The target is a thioesterase from a Chloroflexota bacterium, possibly one domain of a longer protein. Thioesterases cleave thioester bonds.

Target sequence: MAKPLDPGMSVEETIETRPGMGVKHVGPVEMLSTPSMIGMMEGVCLKVLQQSLEGSITSVGYHVDVKHLAPHPVGKPVRVKSTFVNSDGRRYTFQVQAYSGEVKIGEGTHTRVAVDPSKFRQRPPGS

The binder is a nanobody, numbered sequentially along its chain.

Starting nanobody: QVQLQESGGGLVQPGGSLRLSCIASGRTSGIIVYGWFRQVPGKERTFVSGILVENDKTYYVNSVKGRFTISRDRAKNTVYLQMNSLKPEDTAVYYCAAMDIEEEQDYWGQGTQVTVSS

Backbone model:
């Protein structure tokens, strides 16, 4: 099963943004889209969790509750912080923040479900 | 509420090939992993292969790596297990299984017999 993470453990990454990660319907400059910001937040959470998972155990995204607080022009890096909050052994919850320089552009929570593809939960047919 | 139906089992000589199919029907939108397990009489089911729905990442027990390939046809809601270079040790009932993100219990098919014998 997954190794315990220590509550409060955090990781921060600086992530480049590239054309295609934004939208232009707000103005002439491509601005980072909400889905792309969320994807970056999920990616950092995945990396944190995967460091603590054994062998073939992985995780999938389950829940996202994130506010997109401010715009960010595509082409500049985004700083993403993920902080482990708690787990019940299957679901792992993180606090996430994203920054454009000093400006917080997003924050919220993300929950991932740990999965061991080799261990299905038992109830054979006919039980 | 997912139903799984396996097919493609049979009798084959050592070194031969078979392709198992598992058709998933019902409410499949929550399924995150499909897997193949096998069971020899008198023993527990053991893992053979698995595939993540999200990105099609595959997993294998060591004894089948290089010989078996799991895959999916998303349009047909079907999971395959291509079994090559079959050995007598591969003789078993093969079960398809599915894991749901919300549900605590997993889904299982009825099984299909694979027999590798001269």
């Amino acid at each position: 099963m997954a190794k315990p993470l220590d509550p409060g453990m955090s990781v921060e990454e600086t992530i480049e943004t590239r054309p295609g990660m934004g939208v232009k319907h707000v103005g002439p400059v491509e601005m980072l889209s909400t889905p792309s910001m969320i994807g970056m937040m999920e990616g950092v959470c995945l990396k944190v969790l995967q460091q603590s998972l054994e062998g073939s155990i992985t995780s999938v995204g389950y829940h996202v509750d994130v506010k997109h607080l401010a715009p960010h022009p595509v082409g500049k890096p985004v700083r993403v912080k993920s902080t482990f909050v708690n787990s019940d052994g299957r679901r792992y919850t993180f606090q996430v923040q994203a920054y454009s320089g000093e400006v917080k552009i997003g924050e919220g929570t993300h929950t991932r479900v740990a999965v061991d593809p080799s261990k299905f939960r038992q109830r054979p047919p006919g039980s | 509420q997912v139903q799984l139906q396996e097919s493609g089992g049979g009798l084959v000589q050592p070194g031969g090939s078979l392709r198992l199919s598992c058709i998933a029907s019902g409410r499949t939108s929550g399924i995150i992993v499909y897997g193949w397990f096998r069971q020899v009489p008198g023993k527990e089911r053991t893992f053979v292969s698995g595939i993540l729905v999200e990105n099609d990442k595959t997993y294998y027990v060591n004894s089948v790596k290089g010989r078996f390939t799991i895959s999916r046809d998303r349009a047909k809601n079907t999971v395959y297990l291509q079994m090559n270079s079959l050995k007598p040790e591969d003789t078993a009932v093969y079960y398809c299984a599915a894991m749901d993100i919300e549900e605590e219990q997993d889904y299982w098919g009825q099984g299909t017999q694979v027999t590798v014998s001269s």

The site on the target mixes greasy and charged surface. V60, Y62, V113, V115, P117 and F120 offer hydrophobic contacts, while R90, R91, R112 and R121 bring positive charge and E42 negative. In the starting design, the binder's V33, F37, A97, M99, D106 and W108 gather around the target's F120, I101 and E102 sit against Y62, and D106 pairs with R121.

All structures here are modelled, and each effect is inferred by comparing how a structure prediction model scores the interfaces; nothing is measured.

Problem: The first design carries two mutations, V33->L and E54->A. V33 rests on the target's P117 and F120, while E54 only grazes V60 and G61. What does the pair do?

Solution: It is expected to leave affinity about the same, so the starting design remains the running best. L33 keeps its neighbours and adds V115; A54 holds nothing. Probably little changes because one hydrophobic residue replaces another and E54 had little contact to lose.

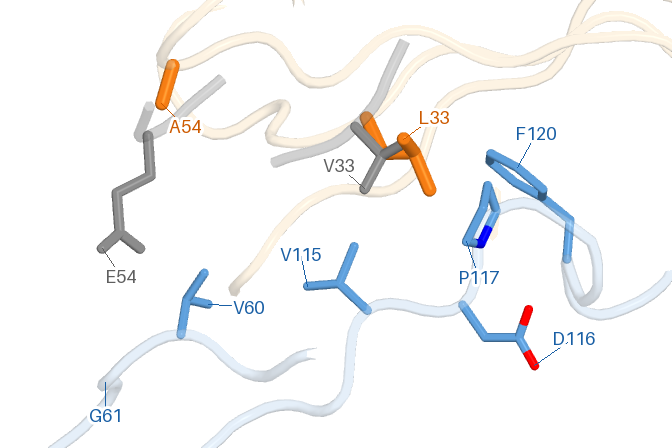
V33->L and E54->A, old side chains gray and new ones orange, with the target's V60, G61, V115, D116, P117 and F120 in blue. In every panel, a dashed line is a polar contact in that particular model; a bond that most other predictions lack is treated as absent in the text.

Problem: Next come N55->R and M99->K, again on the starting design. N55 has no steady contact, and M99 lies against the target's F120. Is a charge useful at either place?

Solution: The pair is expected to enhance affinity and becomes the running best. K99 still covers F120, reaches V115, and hydrogen-bonds to the backbone of K119. R55 hydrogen-bonds to T58 but sits near R112, a like charge. Lysine's long chain can combine greasy and polar contact, though the two mutations' shares cannot be separated.

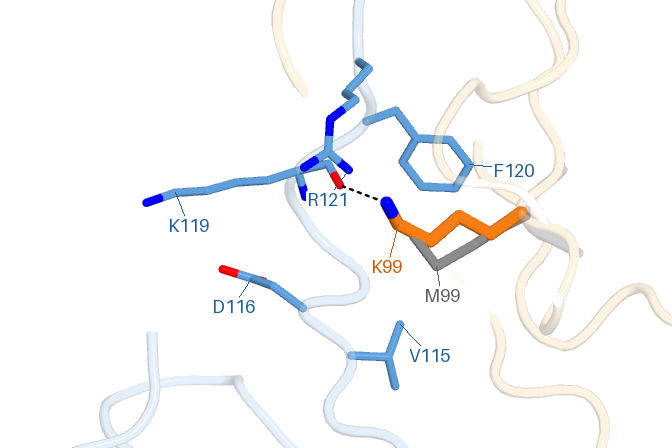
M99->K beside the target's V115, D116, K119, F120 and R121.

Problem: Now K99->A stands alone. K99 touches the target's V115 and F120 and bonds to K119's backbone. How much rides on that side chain?

Solution: A great deal: the mutation is expected to reduce affinity sharply, and K99 stays. A99 keeps only F120. The likely reason is that alanine is too short and has no polar group to replace lysine's contacts.

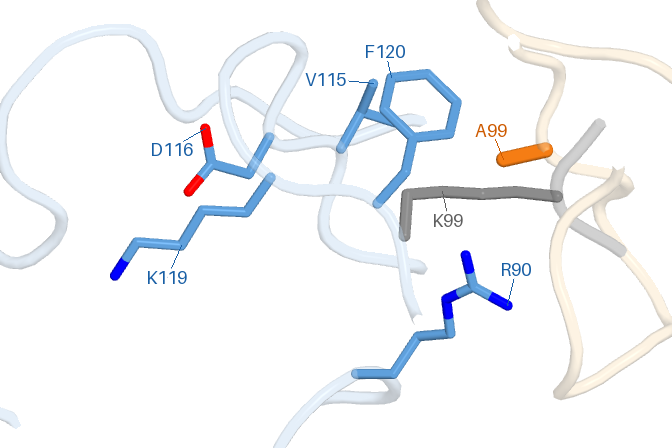
K99->A with the target's R90, V115, D116, K119 and F120.

Problem: The next design pairs L52->I with K57->R. L52 packs against the target's T58 and V60; K57 has no steady contact. What might the new shapes find?

Solution: This is expected to enhance affinity, and both mutations are carried forward. I52 touches T58 and P117. R57 lies on L46 and hydrogen-bonds to T58 and to S59's backbone, despite nearby R112. The binder's E54 now forms a salt bridge with R112, which may help offset the crowd of positive charge.

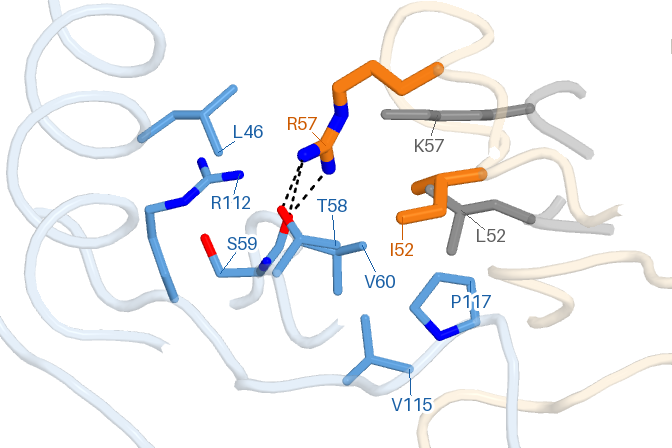
L52->I and K57->R near the target's L46, T58, S59, V60, R112, V115 and P117.

Problem: Would lysine serve as well as the new arginine? This design has R57->K and Q105->K. R57 holds the target's L46, T58 and S59; Q105 brushes R121 and P124.

Solution: Affinity is expected to be about the same, and the running best stands. K57 makes no steady contact, but the binder's R55 takes up L46, T58 and S59's backbone, which may compensate. K105 only grazes R121.

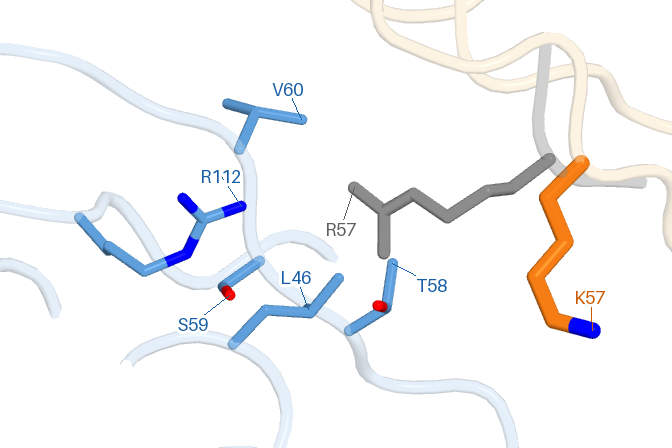
R57->K with the target's L46, T58, S59, V60 and R112.

Problem: V33->A and I52->L arrive together. V33 packs on the target's V115, P117 and F120; I52 on T58 and P117. Do these small hydrophobic swaps matter?

Solution: The pair is expected to reduce affinity, so it is dropped. A33 and L52 both retain only loose contact, and E54 loses its salt bridge with R112. Lost hydrophobic contact is a plausible cause, but neither mutation can be blamed alone.

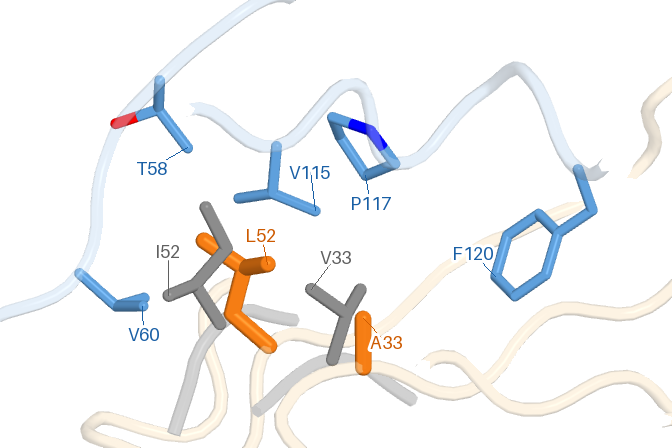
V33->A and I52->L with the target's T58, V60, V115, P117 and F120.

Problem: V33->I adds bulk where V33 meets the target's V115, P117 and F120, while D106->N removes a charge. D106 packs on F120 and hydrogen-bonds to R121's backbone. Which way does this go?

Solution: Neither, it seems: affinity is expected to hold steady, and the running best is unchanged. I33 keeps all three neighbours. N106 keeps F120 and the hydrogen bond, consistent with asparagine being polar like aspartate.

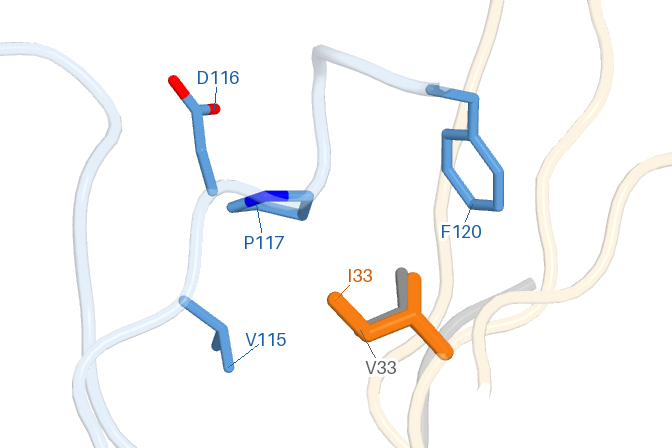
V33->I with the target's V115, D116, P117 and F120.

Problem: R57->F is tested by itself. R57 lies on the target's L46 and bonds to T58 and S59's backbone. Can an aromatic ring stand in?

Solution: Not on this evidence. The mutation is expected to reduce affinity, and R57 remains. F57 finds no steady contact; a phenylalanine side chain cannot make the hydrogen bonds arginine made.

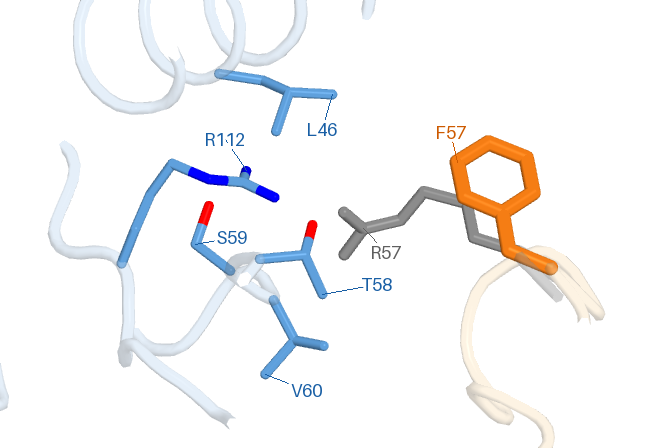
R57->F with the target's L46, T58, S59, V60 and R112.

Problem: R55->N and K99->A are combined. R55 hydrogen-bonds to the backbone of the target's G39, and K99 serves V115, F120 and K119's backbone. What follows?

Solution: A large expected reduction in affinity, so both are rejected. N55 has no steady contact, and A99 keeps only F120. K99->A alone already had a large cost, so the shortened side chain probably explains much of this; R55->N's share stays unknown.

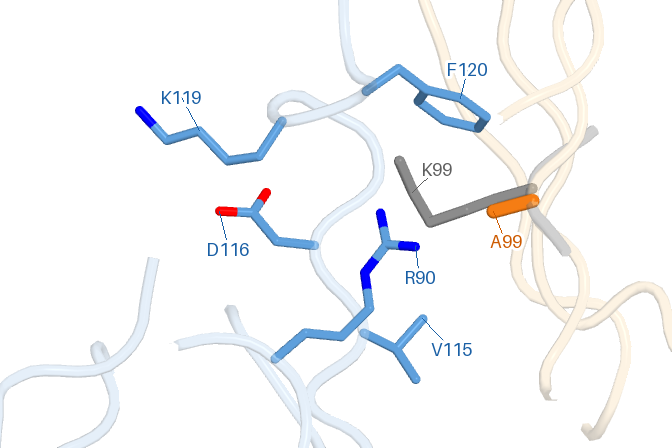
K99->A with the target's R90, V115, D116, K119 and F120.

Problem: Two acids go at once, through E54->Y and E104->L. E54 packs on the target's V60, bonds to G61's backbone and pairs with R112, though E42 is close. E104 pairs with R121, and its own backbone bonds there too.

Solution: The design is expected to reduce affinity strongly and is set aside. Y54 has no steady contact, and L104 keeps only the backbone bond. Losing two negative charges that faced arginines is a likely reason, with the split unknown.

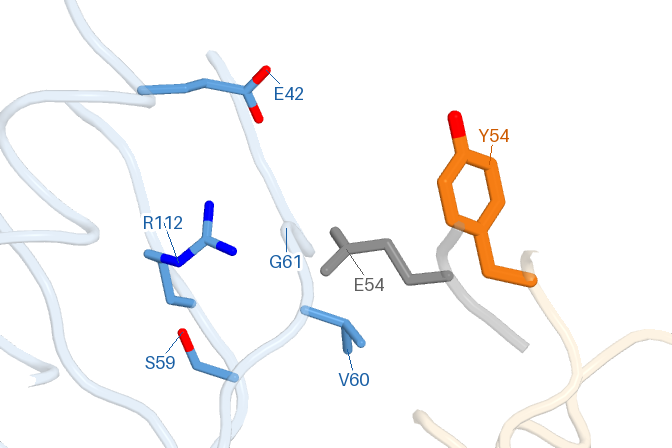
E54->Y with the target's E42, S59, V60, G61 and R112.

Problem: What if both neighbouring arginines change, by R55->N and R57->K? R55 bonds to the backbone of the target's G39; R57 holds L46, T58 and S59.

Solution: Affinity is expected to fall, and both arginines stay. Neither N55 nor K57 makes steady contact. With R55 gone, no arginine remains here to pick up the contacts R57 gives up, which may be why.

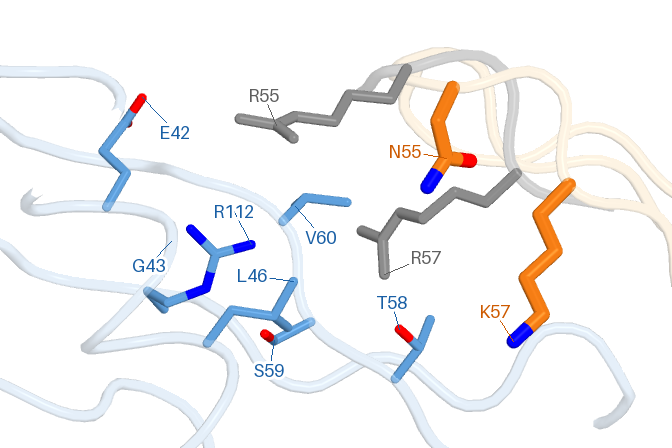
R55->N and R57->K with the target's E42, G43, L46, T58, S59, V60 and R112.

Problem: E54->D keeps the charge but shortens the side chain; D106->F swaps an acid for a ring. E54 reaches the target's V60, G61 and R112, and D106 meets F120 and R121's backbone. Is this tolerated?

Solution: The pair is expected to reduce affinity greatly, and the running best stands. The model does not place the new residues reliably, so their contacts cannot explain the result or divide the blame.

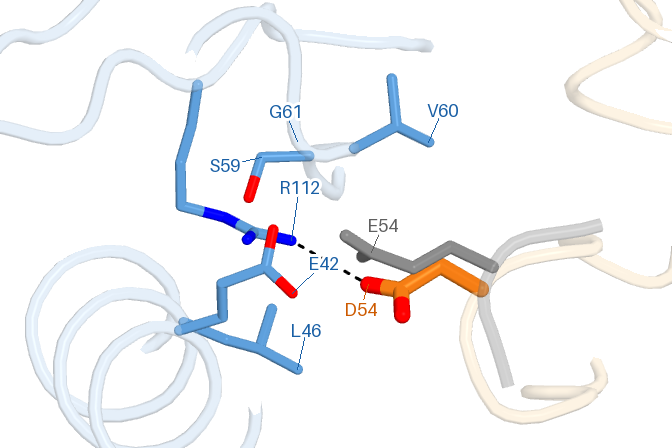
E54->D with the target's E42, L46, S59, V60, G61 and R112.

Problem: R57->K returns, now beside Q105->E. R57 contacts the target's L46, T58 and S59, while Q105 grazes R121 and P124. Does an acid near arginines help?

Solution: The design is expected to reduce affinity and is not kept. K57 has no steady contact, and E105 only brushes R121 and R123. The contacts do not show why this pair fares worse than R57->K with Q105->K.

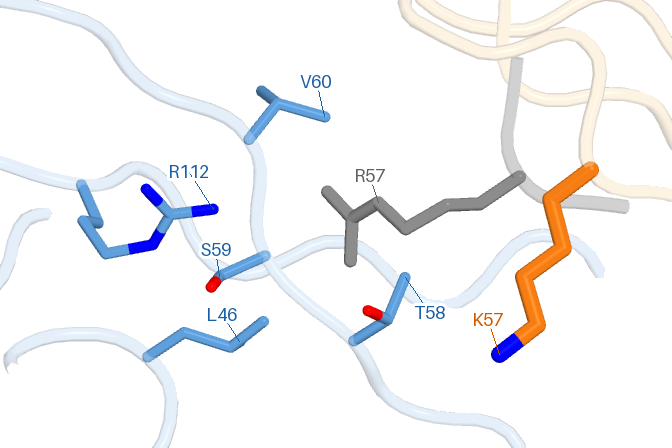
R57->K with the target's L46, T58, S59, V60 and R112.

Problem: R55->L removes a charge, and E104->D shortens an acid. R55 bonds to the backbone of the target's G39; E104 has a salt bridge and a backbone bond with R121.

Solution: Together they are expected to reduce affinity, so neither is adopted. L55 touches nothing steadily, and D104 shifts to P125, losing both links to R121. Lost polar contact may be responsible, but the pair hides each contribution.

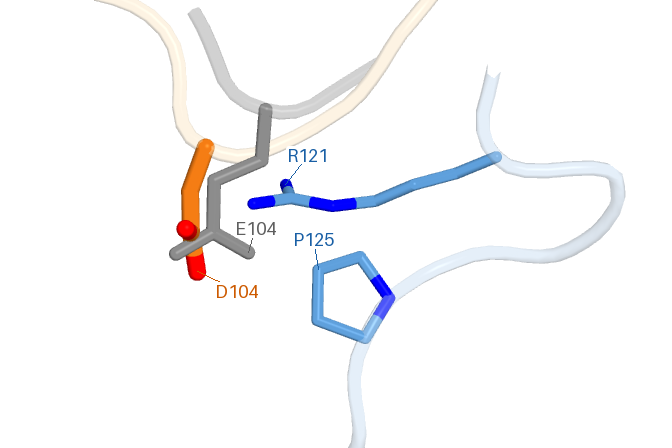
E104->D with the target's R121 and P125.

Problem: E54->N neutralises the residue that pairs with the target's R112 and touches V60 and G61. I101->F enlarges one that packs on Y62 while its backbone bonds to R90. Can the interface absorb both?

Solution: It is expected to lose much affinity, and the design is discarded. F101 keeps I101's contacts, but N54 has none that last. Without a charge, asparagine cannot form the salt bridge, a plausible though unisolated cause.

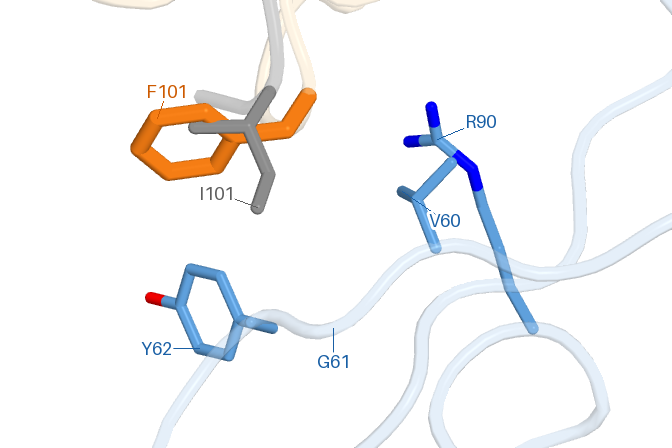
I101->F with the target's V60, G61, Y62 and R90.

Problem: R57->T shortens the side chain that holds the target's L46, T58 and S59. D106->R reverses the charge where D106 meets F120 and R121's backbone. What is the balance?

Solution: Strongly unfavourable: affinity is expected to drop far, and the running best survives. T57 has no steady contact. R106 packs on F120 and R121 but loses the hydrogen bond, and placing positive charge beside R121 may add repulsion.

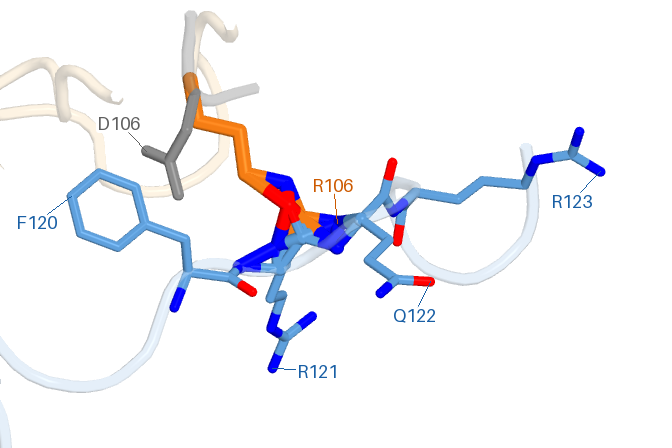
D106->R with the target's F120, R121, Q122 and R123.

Problem: V33->S trades a hydrophobic side chain for a small polar one, and Q105->F does nearly the reverse. V33 packs on the target's V115, P117 and F120; Q105 grazes R121 and P124.

Solution: The pair is expected to enhance affinity and becomes the running best. S33 touches P117 and F120 only lightly, while F105 packs on R123 and P124. That new aromatic contact may outweigh the loss at 33, though the two are not tested apart.

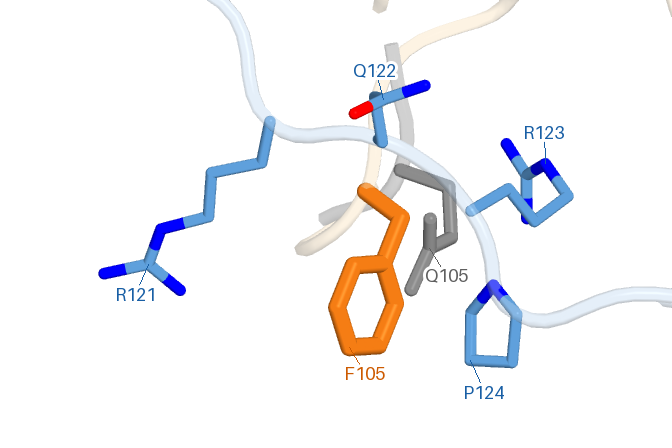
Q105->F with the target's R121, Q122, R123 and P124.

Problem: D100->Y replaces an acid with a large aromatic residue. In the running best, D100 has no steady contact with the target. Can a change there matter?

Solution: Yes: it is expected to enhance affinity, and Y100 is carried forward. Yet Y100 has no steady contact either, so the contacts leave this gain unexplained.

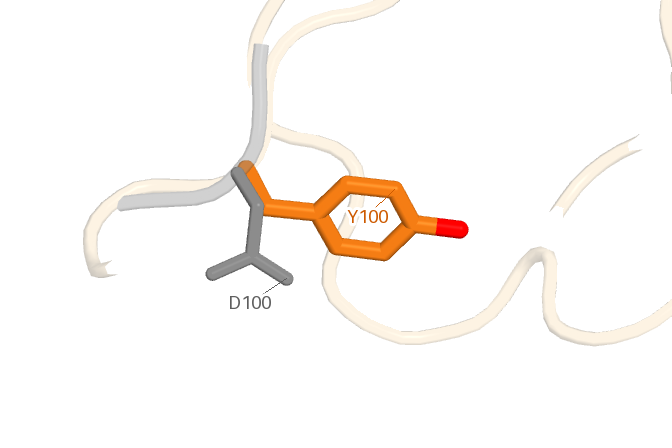
D100->Y, with no target residue close enough to be drawn.

This last design is the overall best, with a large predicted gain over the start. It carries V33->S, L52->I, N55->R, K57->R, M99->K, D100->Y and Q105->F.

Final nanobody: QVQLQESGGGLVQPGGSLRLSCIASGRTSGIISYGWFRQVPGKERTFVSGIIVERDRTYYVNSVKGRFTISRDRAKNTVYLQMNSLKPEDTAVYYCAAKYIEEEFDYWGQGTQVTVSS

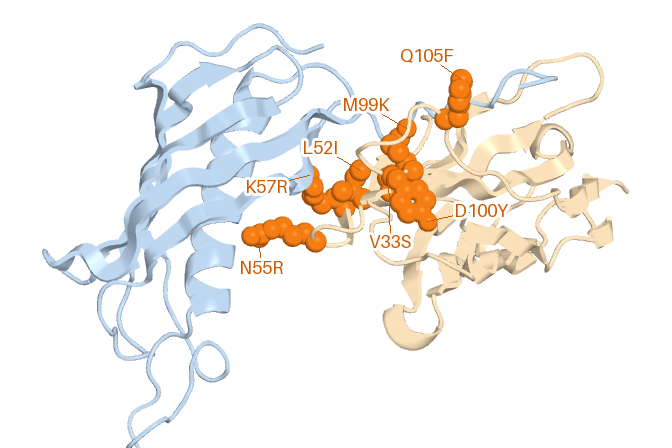
The whole final complex, target pale blue and binder pale orange, with side chains that differ from the start as orange spheres.

What does this target want from a binder? The predictions favor, most clearly, a long side chain at 99 that covers the target's F120 and has a polar end for K119's backbone: lysine does this, and alanine alone is costly. At 57 they favor arginine, reaching L46, T58 and S59; phenylalanine is worse, and lysine holds level in one pair but not in others. Arginine at 55 looks useful as a partner, though it is never tested alone.

An acid at 54 suits R112 once R57 is in place. Before that, alanine there cost nothing visible; afterwards, tyrosine, aspartate and asparagine all appear in poor pairs. Glutamate at 104 suits R121, and at 106 a polar side chain that bonds to R121's backbone seems safer than phenylalanine or arginine, again judged only from pairs. An aromatic at 105 can cover R123 and P124. Position 33 tolerates leucine or isoleucine and accepts serine alongside F105, while isoleucine at 52 is favored only in combination. Tyrosine at 100 helps for reasons the contacts do not reveal.

The predictions advise against trimming K99, giving up R57's polar reach, or stripping the acids that face the target's arginines.